The binder covers a surface of β-strands and neighbouring loops on a DUF402 domain-containing protein from Bifidobacterium, where acidic side chains lie among aromatic and aliphatic ones. The binder is a 120-residue nanobody, numbered sequentially along its chain rather than by an antibody scheme. All structures and binding changes described here are computed predictions, not experimental observations.

Target sequence: MTRFDQTGVTLTKHQNNAALGVNILPDAEMRAYGFTDHVPEEWYLCRKVSEDGTTTLNLTIAKDGSDWVIDVLDEHFLQPYDYQGLLERNPDNGYARAVADECERQYRLLTEAGILTGWHEGMYV

Starting nanobody: QVQLQESGGGLVQPGGSLRLSCAASGLTFYIKIMSWYRQAPGKERELVATTSLNTDTIQYADSVKGRFTISRDNAKNTVSLQMNSLKPEDTAVYYCNLKLFRNGRVSEYWGQGTQVTVSS

Here is the predicted structure of the unmutated complex.
């Protein structure tokens, strides 16, 4: 059980990259992709990125275009999940590797949908 | 400045009901998770229920499943906790908690707490 080798918050370039951008599609297309706007001023996407469903990729986009954020979270402990730091310490961490692979898949899908810009294969792994 | 205001605590008989409410103000653009915690005298604070303000995801502590219901009004940044079938062991100070996530950082805020007492 190695999914929580590190308890501190680590800000990494992989969760915040100046080259990345987002596009807001028409409302129906955002909803069809899976975004919700339960907070009326924001589009929000939450995707499970671990087999046990406790680690999620979270993308929030301000509808006025002013900001966006991506965070990978451990929903069981309600804290950031730093898979990159875990893989740097132990490249054989299977849980963190699986999270990384699924995050890359989600970025690819978001890019193909025209929502994420500036991403390329292997950018964060 | 972020502030949390709880309300709705009180004294009830076993089997009774209460509804707690927590309103958040001063929020900025973040991923937002709101939770209820409770702390009985001499015990550690424990998670009771949690919800994301952004999704339909809800989690409950096993001890309250089926009796407590968390709900939210996202236009007002408010969550409520409906507590039914209350037991003496539910007696505690209940705290609203807000976690804001951005760029691998978490900011955490707590309300003042509201007392719930379940007693004959």

In the starting model, the nanobody's CDR1 lies against the target strands bearing E42 and T60, and CDR2 meets target H38 and Y44. CDR3 reaches from target D67 to P80. Every swap is made in the nanobody, and each variant is built on and compared with the best design so far.

The first variant carries T28K/F29N/Y30H/R105N. In CDR1, F29 rests on a broad patch that includes target E42, T60, A62 and W68, Y30 grazes target E42, and T28 has no steady partner. R105 in CDR3 just reaches target P80. Introduced into this binder, the set is a predicted improvement for binding, and it becomes the best design so far. N29 covers less surface but hydrogen-bonds to target T60, while the other new residues make only glancing contacts. A small amide may suit this partly polar patch, although no swap can be credited individually.

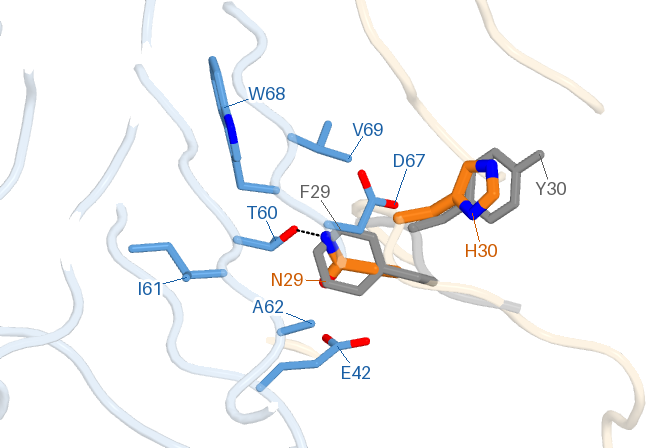
F29N and Y30H near target E42, T60 and D67, with old side chains in gray, new ones in orange and target residues in blue. Here and below, any dashes link polar atoms that lie close in one sampled model; the text counts only contacts that most of the models share.

N54M/K99Y/R102E/G104Q alters CDR2 and CDR3. N54 lies against target Y44 and K99 against target L78; R102 forms a salt bridge with target D67, and the G104 backbone hydrogen-bonds to target D71. Think of this set as a predicted downgrade to binding. The pose shifts, and M54 adds contact with target V39, but E102 and Q104 now make backbone hydrogen bonds to target K13 in place of their former bonds. Putting a negative charge where target D67 had a positive partner is one plausible cause.

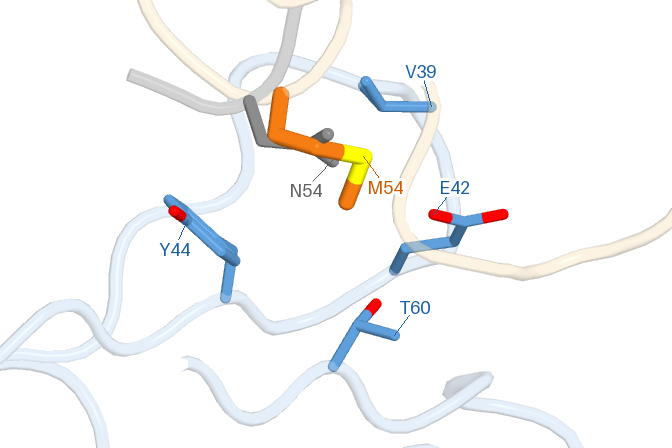
N54M with target V39, E42, Y44 and T60.

Q59Y replaces a CDR2 glutamine that only brushes target E75. The swap is worth a look because it leaves predicted binding about where it was. Y59 settles against target H76, while nanobody I33 loses contact with target L78, so gain and loss may cancel. Q59 is retained.

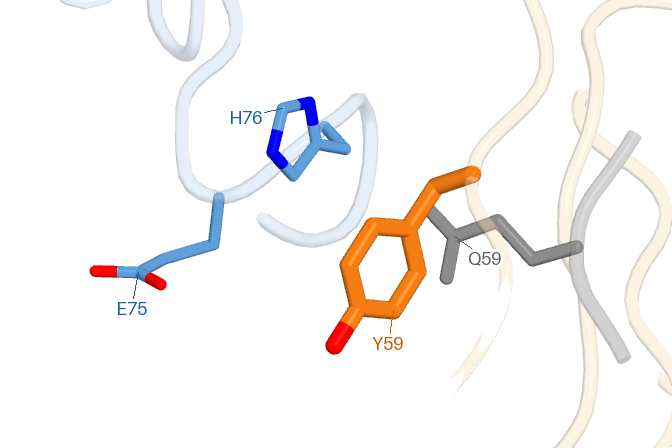
Q59Y beside target E75 and H76.

R102Y changes the arginine that pairs with target D67 and lies on target V69. In this binder, it is predicted to be a neutral change, and it is not kept. The pose shifts, with Y102 hydrogen-bonding to target D67 and resting on target T60 and V69, while nanobody K32 loses its salt bridge to target E42. A long side chain with a hydrogen-bond donor can apparently stand in for the charge.

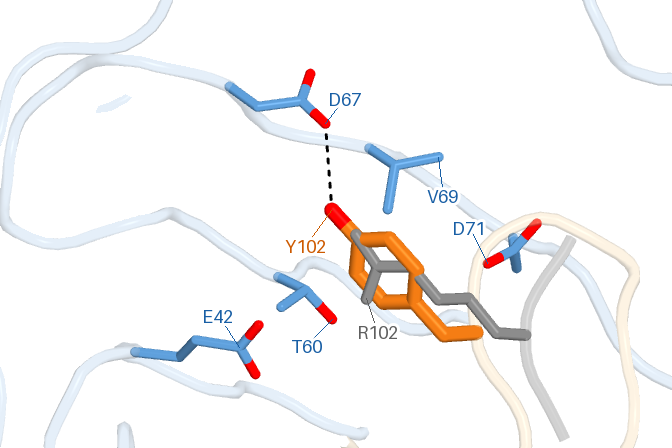
R102Y with target T60, D67 and V69, the old binder laid onto the new pose.

N54R/R102S/N103L/G104H changes the residues that contact target Y44, D67 and D71, along with N103, which sits loosely near target V69 and D71. The set amounts to a large downgrade in predicted binding. The nanobody adopts a different pose, with L103 on the patch around target T60 and the S102 backbone bonded to target R3. Losing the CDR3 bonds to both aspartates probably contributes, though the swaps cannot be separated.

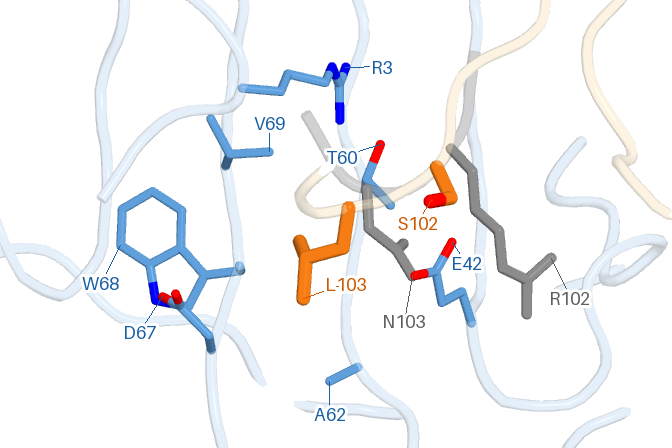
N103L and R102S with target R3, E42, T60 and D67, the old binder laid onto the new pose.

K32R exchanges the CDR1 lysine that forms a salt bridge with target E42. It is notable for hardly moving predicted binding, and K32 stays. R32 preserves the bridge and adds contact with target V39, but the hydrogen bonds from nanobody N29 to target T60 and from framework N74 to target H38 disappear. Either positive residue seems to serve.

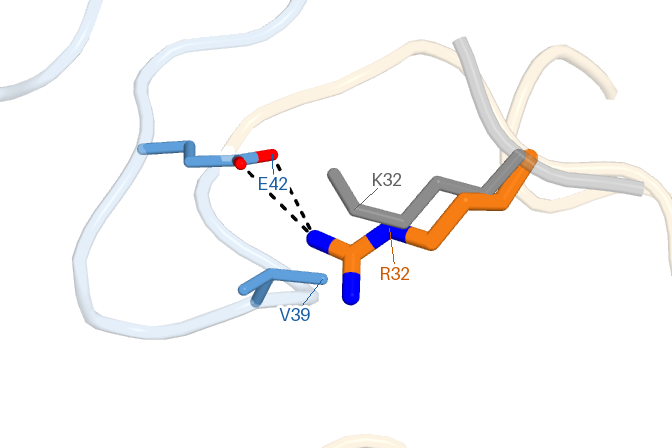
K32R beside target V39 and E42.

The next variant is N29F/I31Y/L53Y/F101G. N29 bonds to target T60, I31 lies on target Y44 and N58, and L53 skims target H38 and V39. F101 covers target L73, L78, Q79 and P80. Introduced together, these swaps are a major setback for predicted binding. In a shifted pose, Y53 reaches target Y44, but F29 does not regain its original patch, Y31 has no steady partner, and G101 leaves the phenylalanine's site empty. Uncovering that largely hydrophobic site is a likely cost, though it is not tested alone.

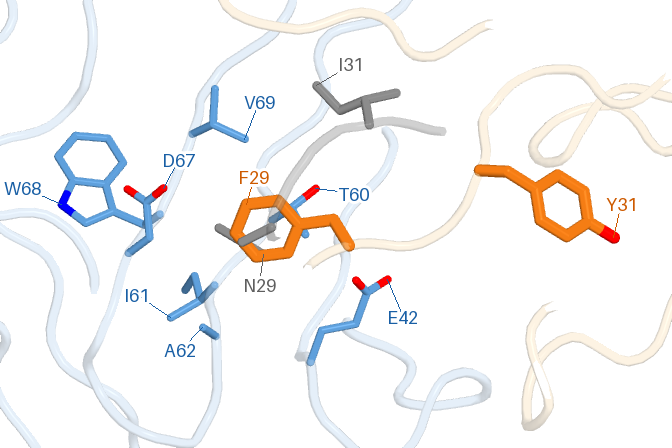
N29F and I31Y near target E42, T60, D67 and W68.

H30Y/K32N/N54W/R102F replaces H30, which lightly touches target E42 and T60, and N54, which lies on target Y44. It also replaces K32 and R102, the partners of target E42 and D67. Think of it as a steep downgrade to predicted binding. No reliable pose emerges, so new contacts cannot be assigned. Removing both positive charges that face these acidic residues is a chemically reasonable explanation, but an unconfirmed one.

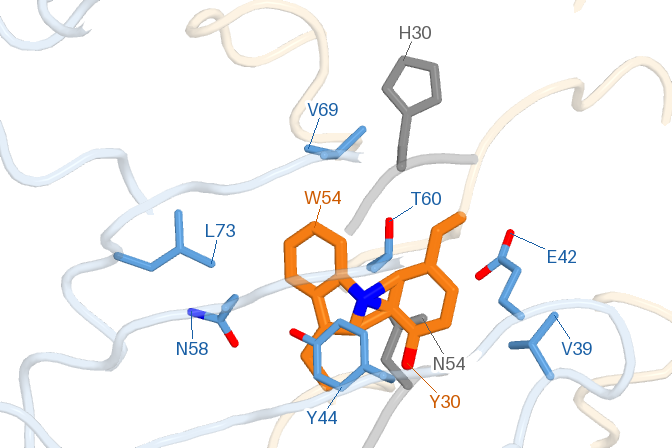
N54W and H30Y near target V39, E42, Y44 and T60, the variant laid onto the earlier design's pose.

N103Y enlarges a CDR3 residue with only faint contacts around target V69 and D71. It merits attention because it impairs predicted binding. Y103 rests on target V69, but the pose shifts and nanobody N74 no longer lies against target H38. The ring may fit only by displacing the nanobody.

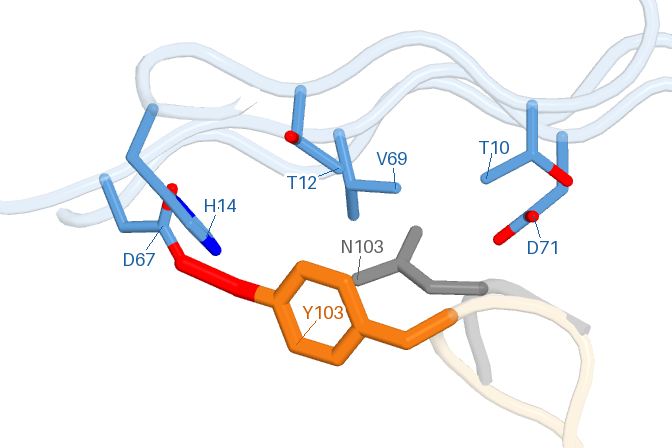
N103Y with target D67, V69 and D71, the old binder laid onto the new pose.

G104P replaces the glycine whose backbone hydrogen-bonds to target D71. In this binder, the swap is a predicted setback for binding. The pose is different, and P104 has no steady contact with the target. Proline lacks a backbone NH and restricts the loop's shape, and either property could explain the loss of the bond.

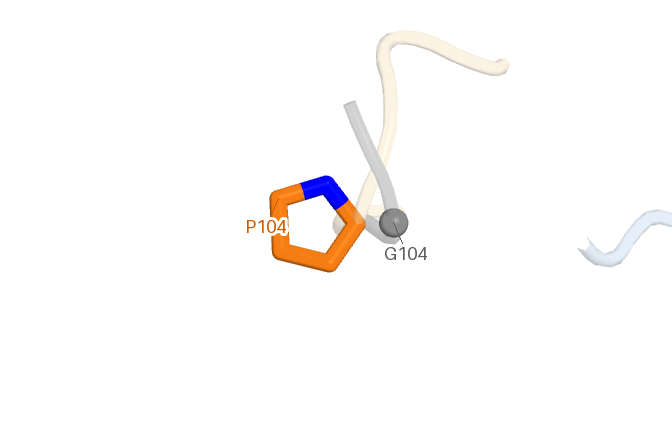
G104P, with the old binder laid onto the new pose and no target residue close enough to be drawn.

T50I/N54H/T55V/G104K combines swaps in CDR2 and CDR3. T50 barely reaches target L78, N54 and T55 lie on target Y44, and G104 bonds to target D71. The set is best read as neutral for predicted binding and is not carried forward. H54 and V55 stay on target Y44, and I50 gains contact with target L78 as nanobody I33 loses it. K104 keeps the backbone bond and adds a salt bridge to target D82 and a hydrogen bond to target Q84. Position 104 thus appears to have room for a side chain, but the contacts do not explain why these additions bring no net gain.

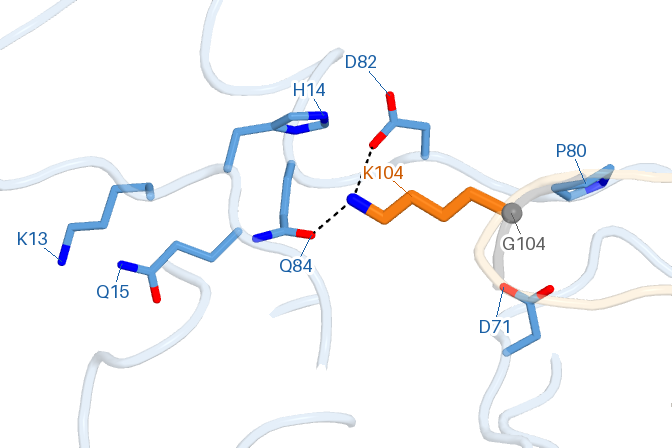
G104K with target Q15, D71, D82 and Q84.

N54Y alone alters the CDR2 asparagine on target Y44. It is worth a look because it weakens predicted binding. Y54 contacts target V39, E42 and Y44 and hydrogen-bonds to E42, while nanobody K99 leaves target L78. The contacts offer no clear explanation, although bulk is a suspect: methionine, arginine and tryptophan here also belong to poorer variants, and the more compact histidine to a neutral one.

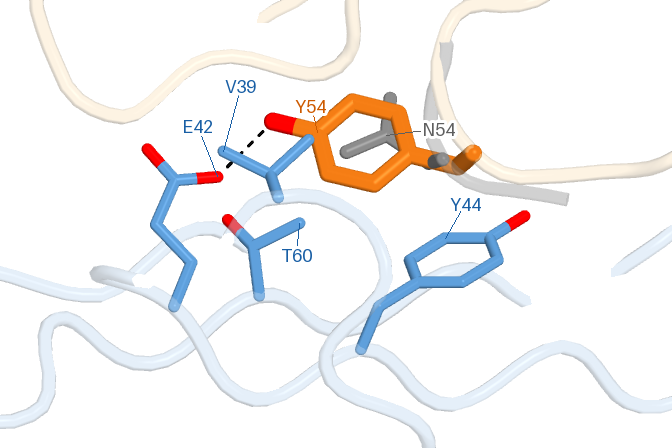
N54Y among target V39, E42, Y44 and T60.

R102K substitutes lysine for the arginine on target D67 and V69. Introduced into this binder, it is a neutral change for predicted binding, so R102 remains. K102 reproduces both the salt bridge and the packing, which suggests that arginine's guanidinium group is not specifically required.

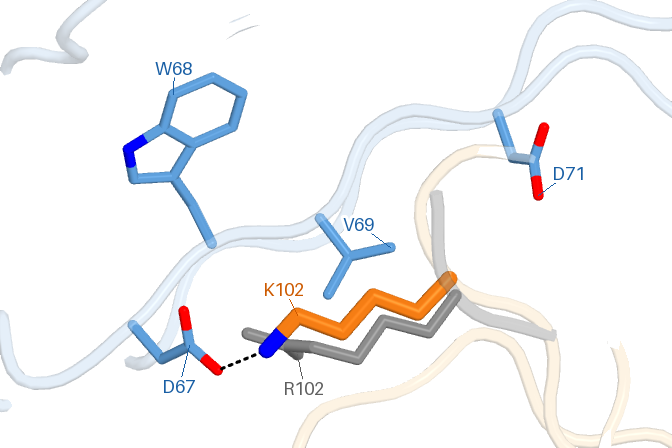
R102K with target D67, W68, V69 and D71.

I33S/Q59Y/N103Y/G104Q involves all three CDRs. I33 rests on target L78, Q59 and N103 make light contacts, and G104 bonds to target D71. Think of the combination as a large predicted downgrade to binding. In a different pose, S33 and Y59 have no steady partners, Y103 bonds to target E42, and Q104 loses the bond to target D71. N103Y is unfavorable by itself and probably contributes; removing a hydrophobic partner of target L78 may add to the cost.

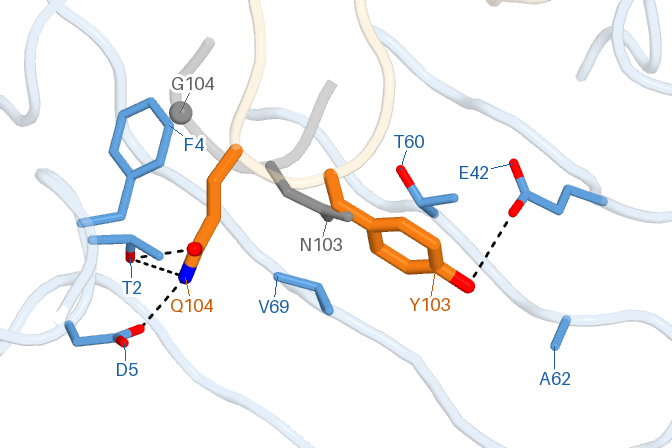
G104Q and N103Y with target F4, D5, E42, T60 and V69, the old binder laid onto the new pose.

G104Y places an aromatic ring on the glycine that bonds to target D71. The swap deserves notice because it improves predicted binding, and the variant becomes the best design so far. Y104 retains the backbone bond and lies against target Q15, P80, Y81 and D82, while nanobody N54 gains a hydrogen bond to target E42. The likely benefit is that the ring covers additional surface without disturbing the backbone's attachment.

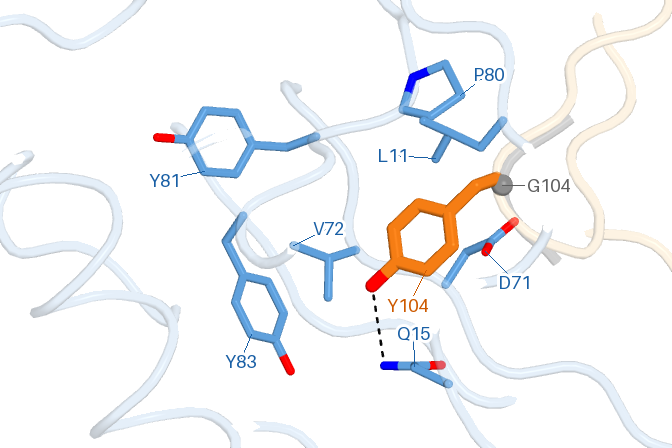
G104Y with target Q15, D71, P80 and Y81.

N29G/T55S/Y104G/N105E is made on this new background. N29 bonds to target T60, T55 lies on target Y44, Y104 covers the surface around target Q15 and P80, and N105 grazes target D71 and P80. Together the swaps are a setback for predicted binding. G29 bonds to target E42 through its backbone instead, S55 stays on target Y44, and E105 makes only slight contacts. G104 keeps its bond to target D71 but gives up the ring's packing, which probably accounts for part of the decline.

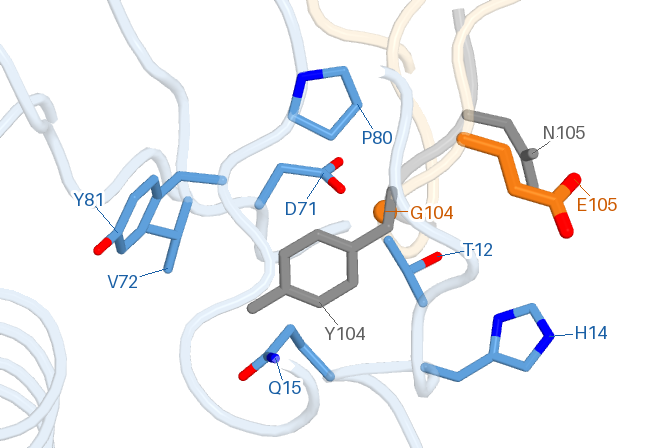
Y104G and N105E near target H14, Q15, D71 and P80.

R102S shortens the arginine that pairs with target D67, lies on target V69 and, in this background, bonds to target D71 through its backbone. It amounts to a severe downgrade in predicted binding. S102 only skims the target, the pose shifts, and nanobody K99 and Y104 lose contact with target L78 and P80, respectively. Unlike lysine and tyrosine, serine seems too short to reach target D67 and cover V69.

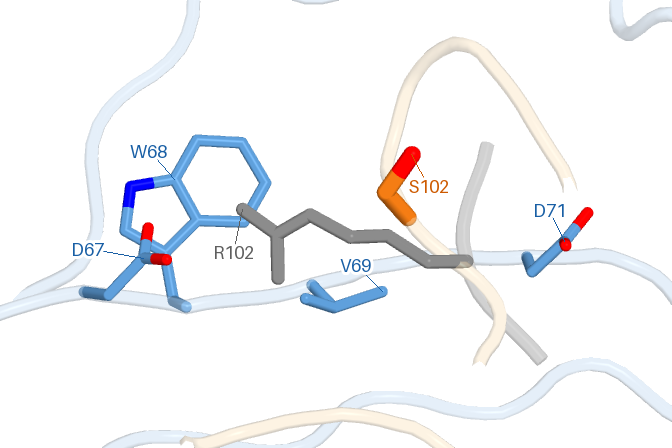
R102S with target D67, W68, V69 and D71.

T55G removes the CDR2 side chain that lies on target Y44. It is worth a look because it improves predicted binding, and it is kept. G55 only grazes target H38 and Y44, and framework R72 gains contact with target H38. Meanwhile, nanobody N29, I31 and Y104 lose contact with target A62, Y44 and P80, respectively. These contacts do not readily explain the gain; glycine may let CDR2 adopt a more comfortable turn.

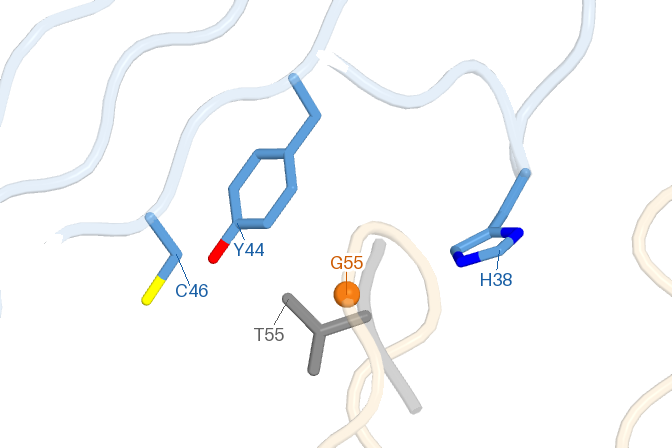
T55G near target H38, Y44 and C46.

The best design overall carries T28K/F29N/Y30H/T55G/G104Y/R105N. It is predicted to bind far better than the starting nanobody, and its interface is modelled with confidence.

Final nanobody: QVQLQESGGGLVQPGGSLRLSCAASGLKNHIKIMSWYRQAPGKERELVATTSLNGDTIQYADSVKGRFTISRDNAKNTVSLQMNSLKPEDTAVYYCNLKLFRNYNVSEYWGQGTQVTVSS

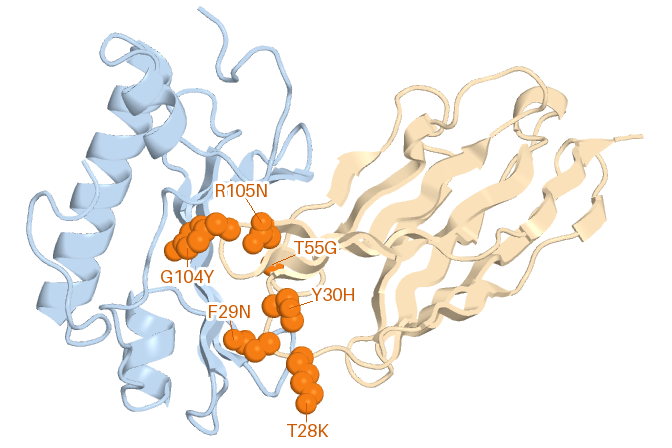
The final complex, with the target in pale blue, the binder in pale orange and side chains that differ from the start as orange spheres.

For this target, the predictions favor a binder that engages its acidic strand residues. The clearest need is a long side chain at nanobody position 102 that bonds to target D67 and covers V69, with arginine, lysine and tyrosine all serving. Position 104 does best with tyrosine, which keeps the backbone bond to target D71 and packs on target Q15. Lysine or arginine at position 32 pairs with target E42. The final model also places nanobody N29 on target T60, F101 on the patch around target L73, L78 and P80, and I33 on target L78, although none of these is tested alone. In CDR2, the predictions favor a compact residue at 54 beside target Y44 and glycine at 55. They argue against serine at 102, proline at 104 and tyrosine at 54 or 103, and, less directly, against removing the F101 ring or both salt bridges at once.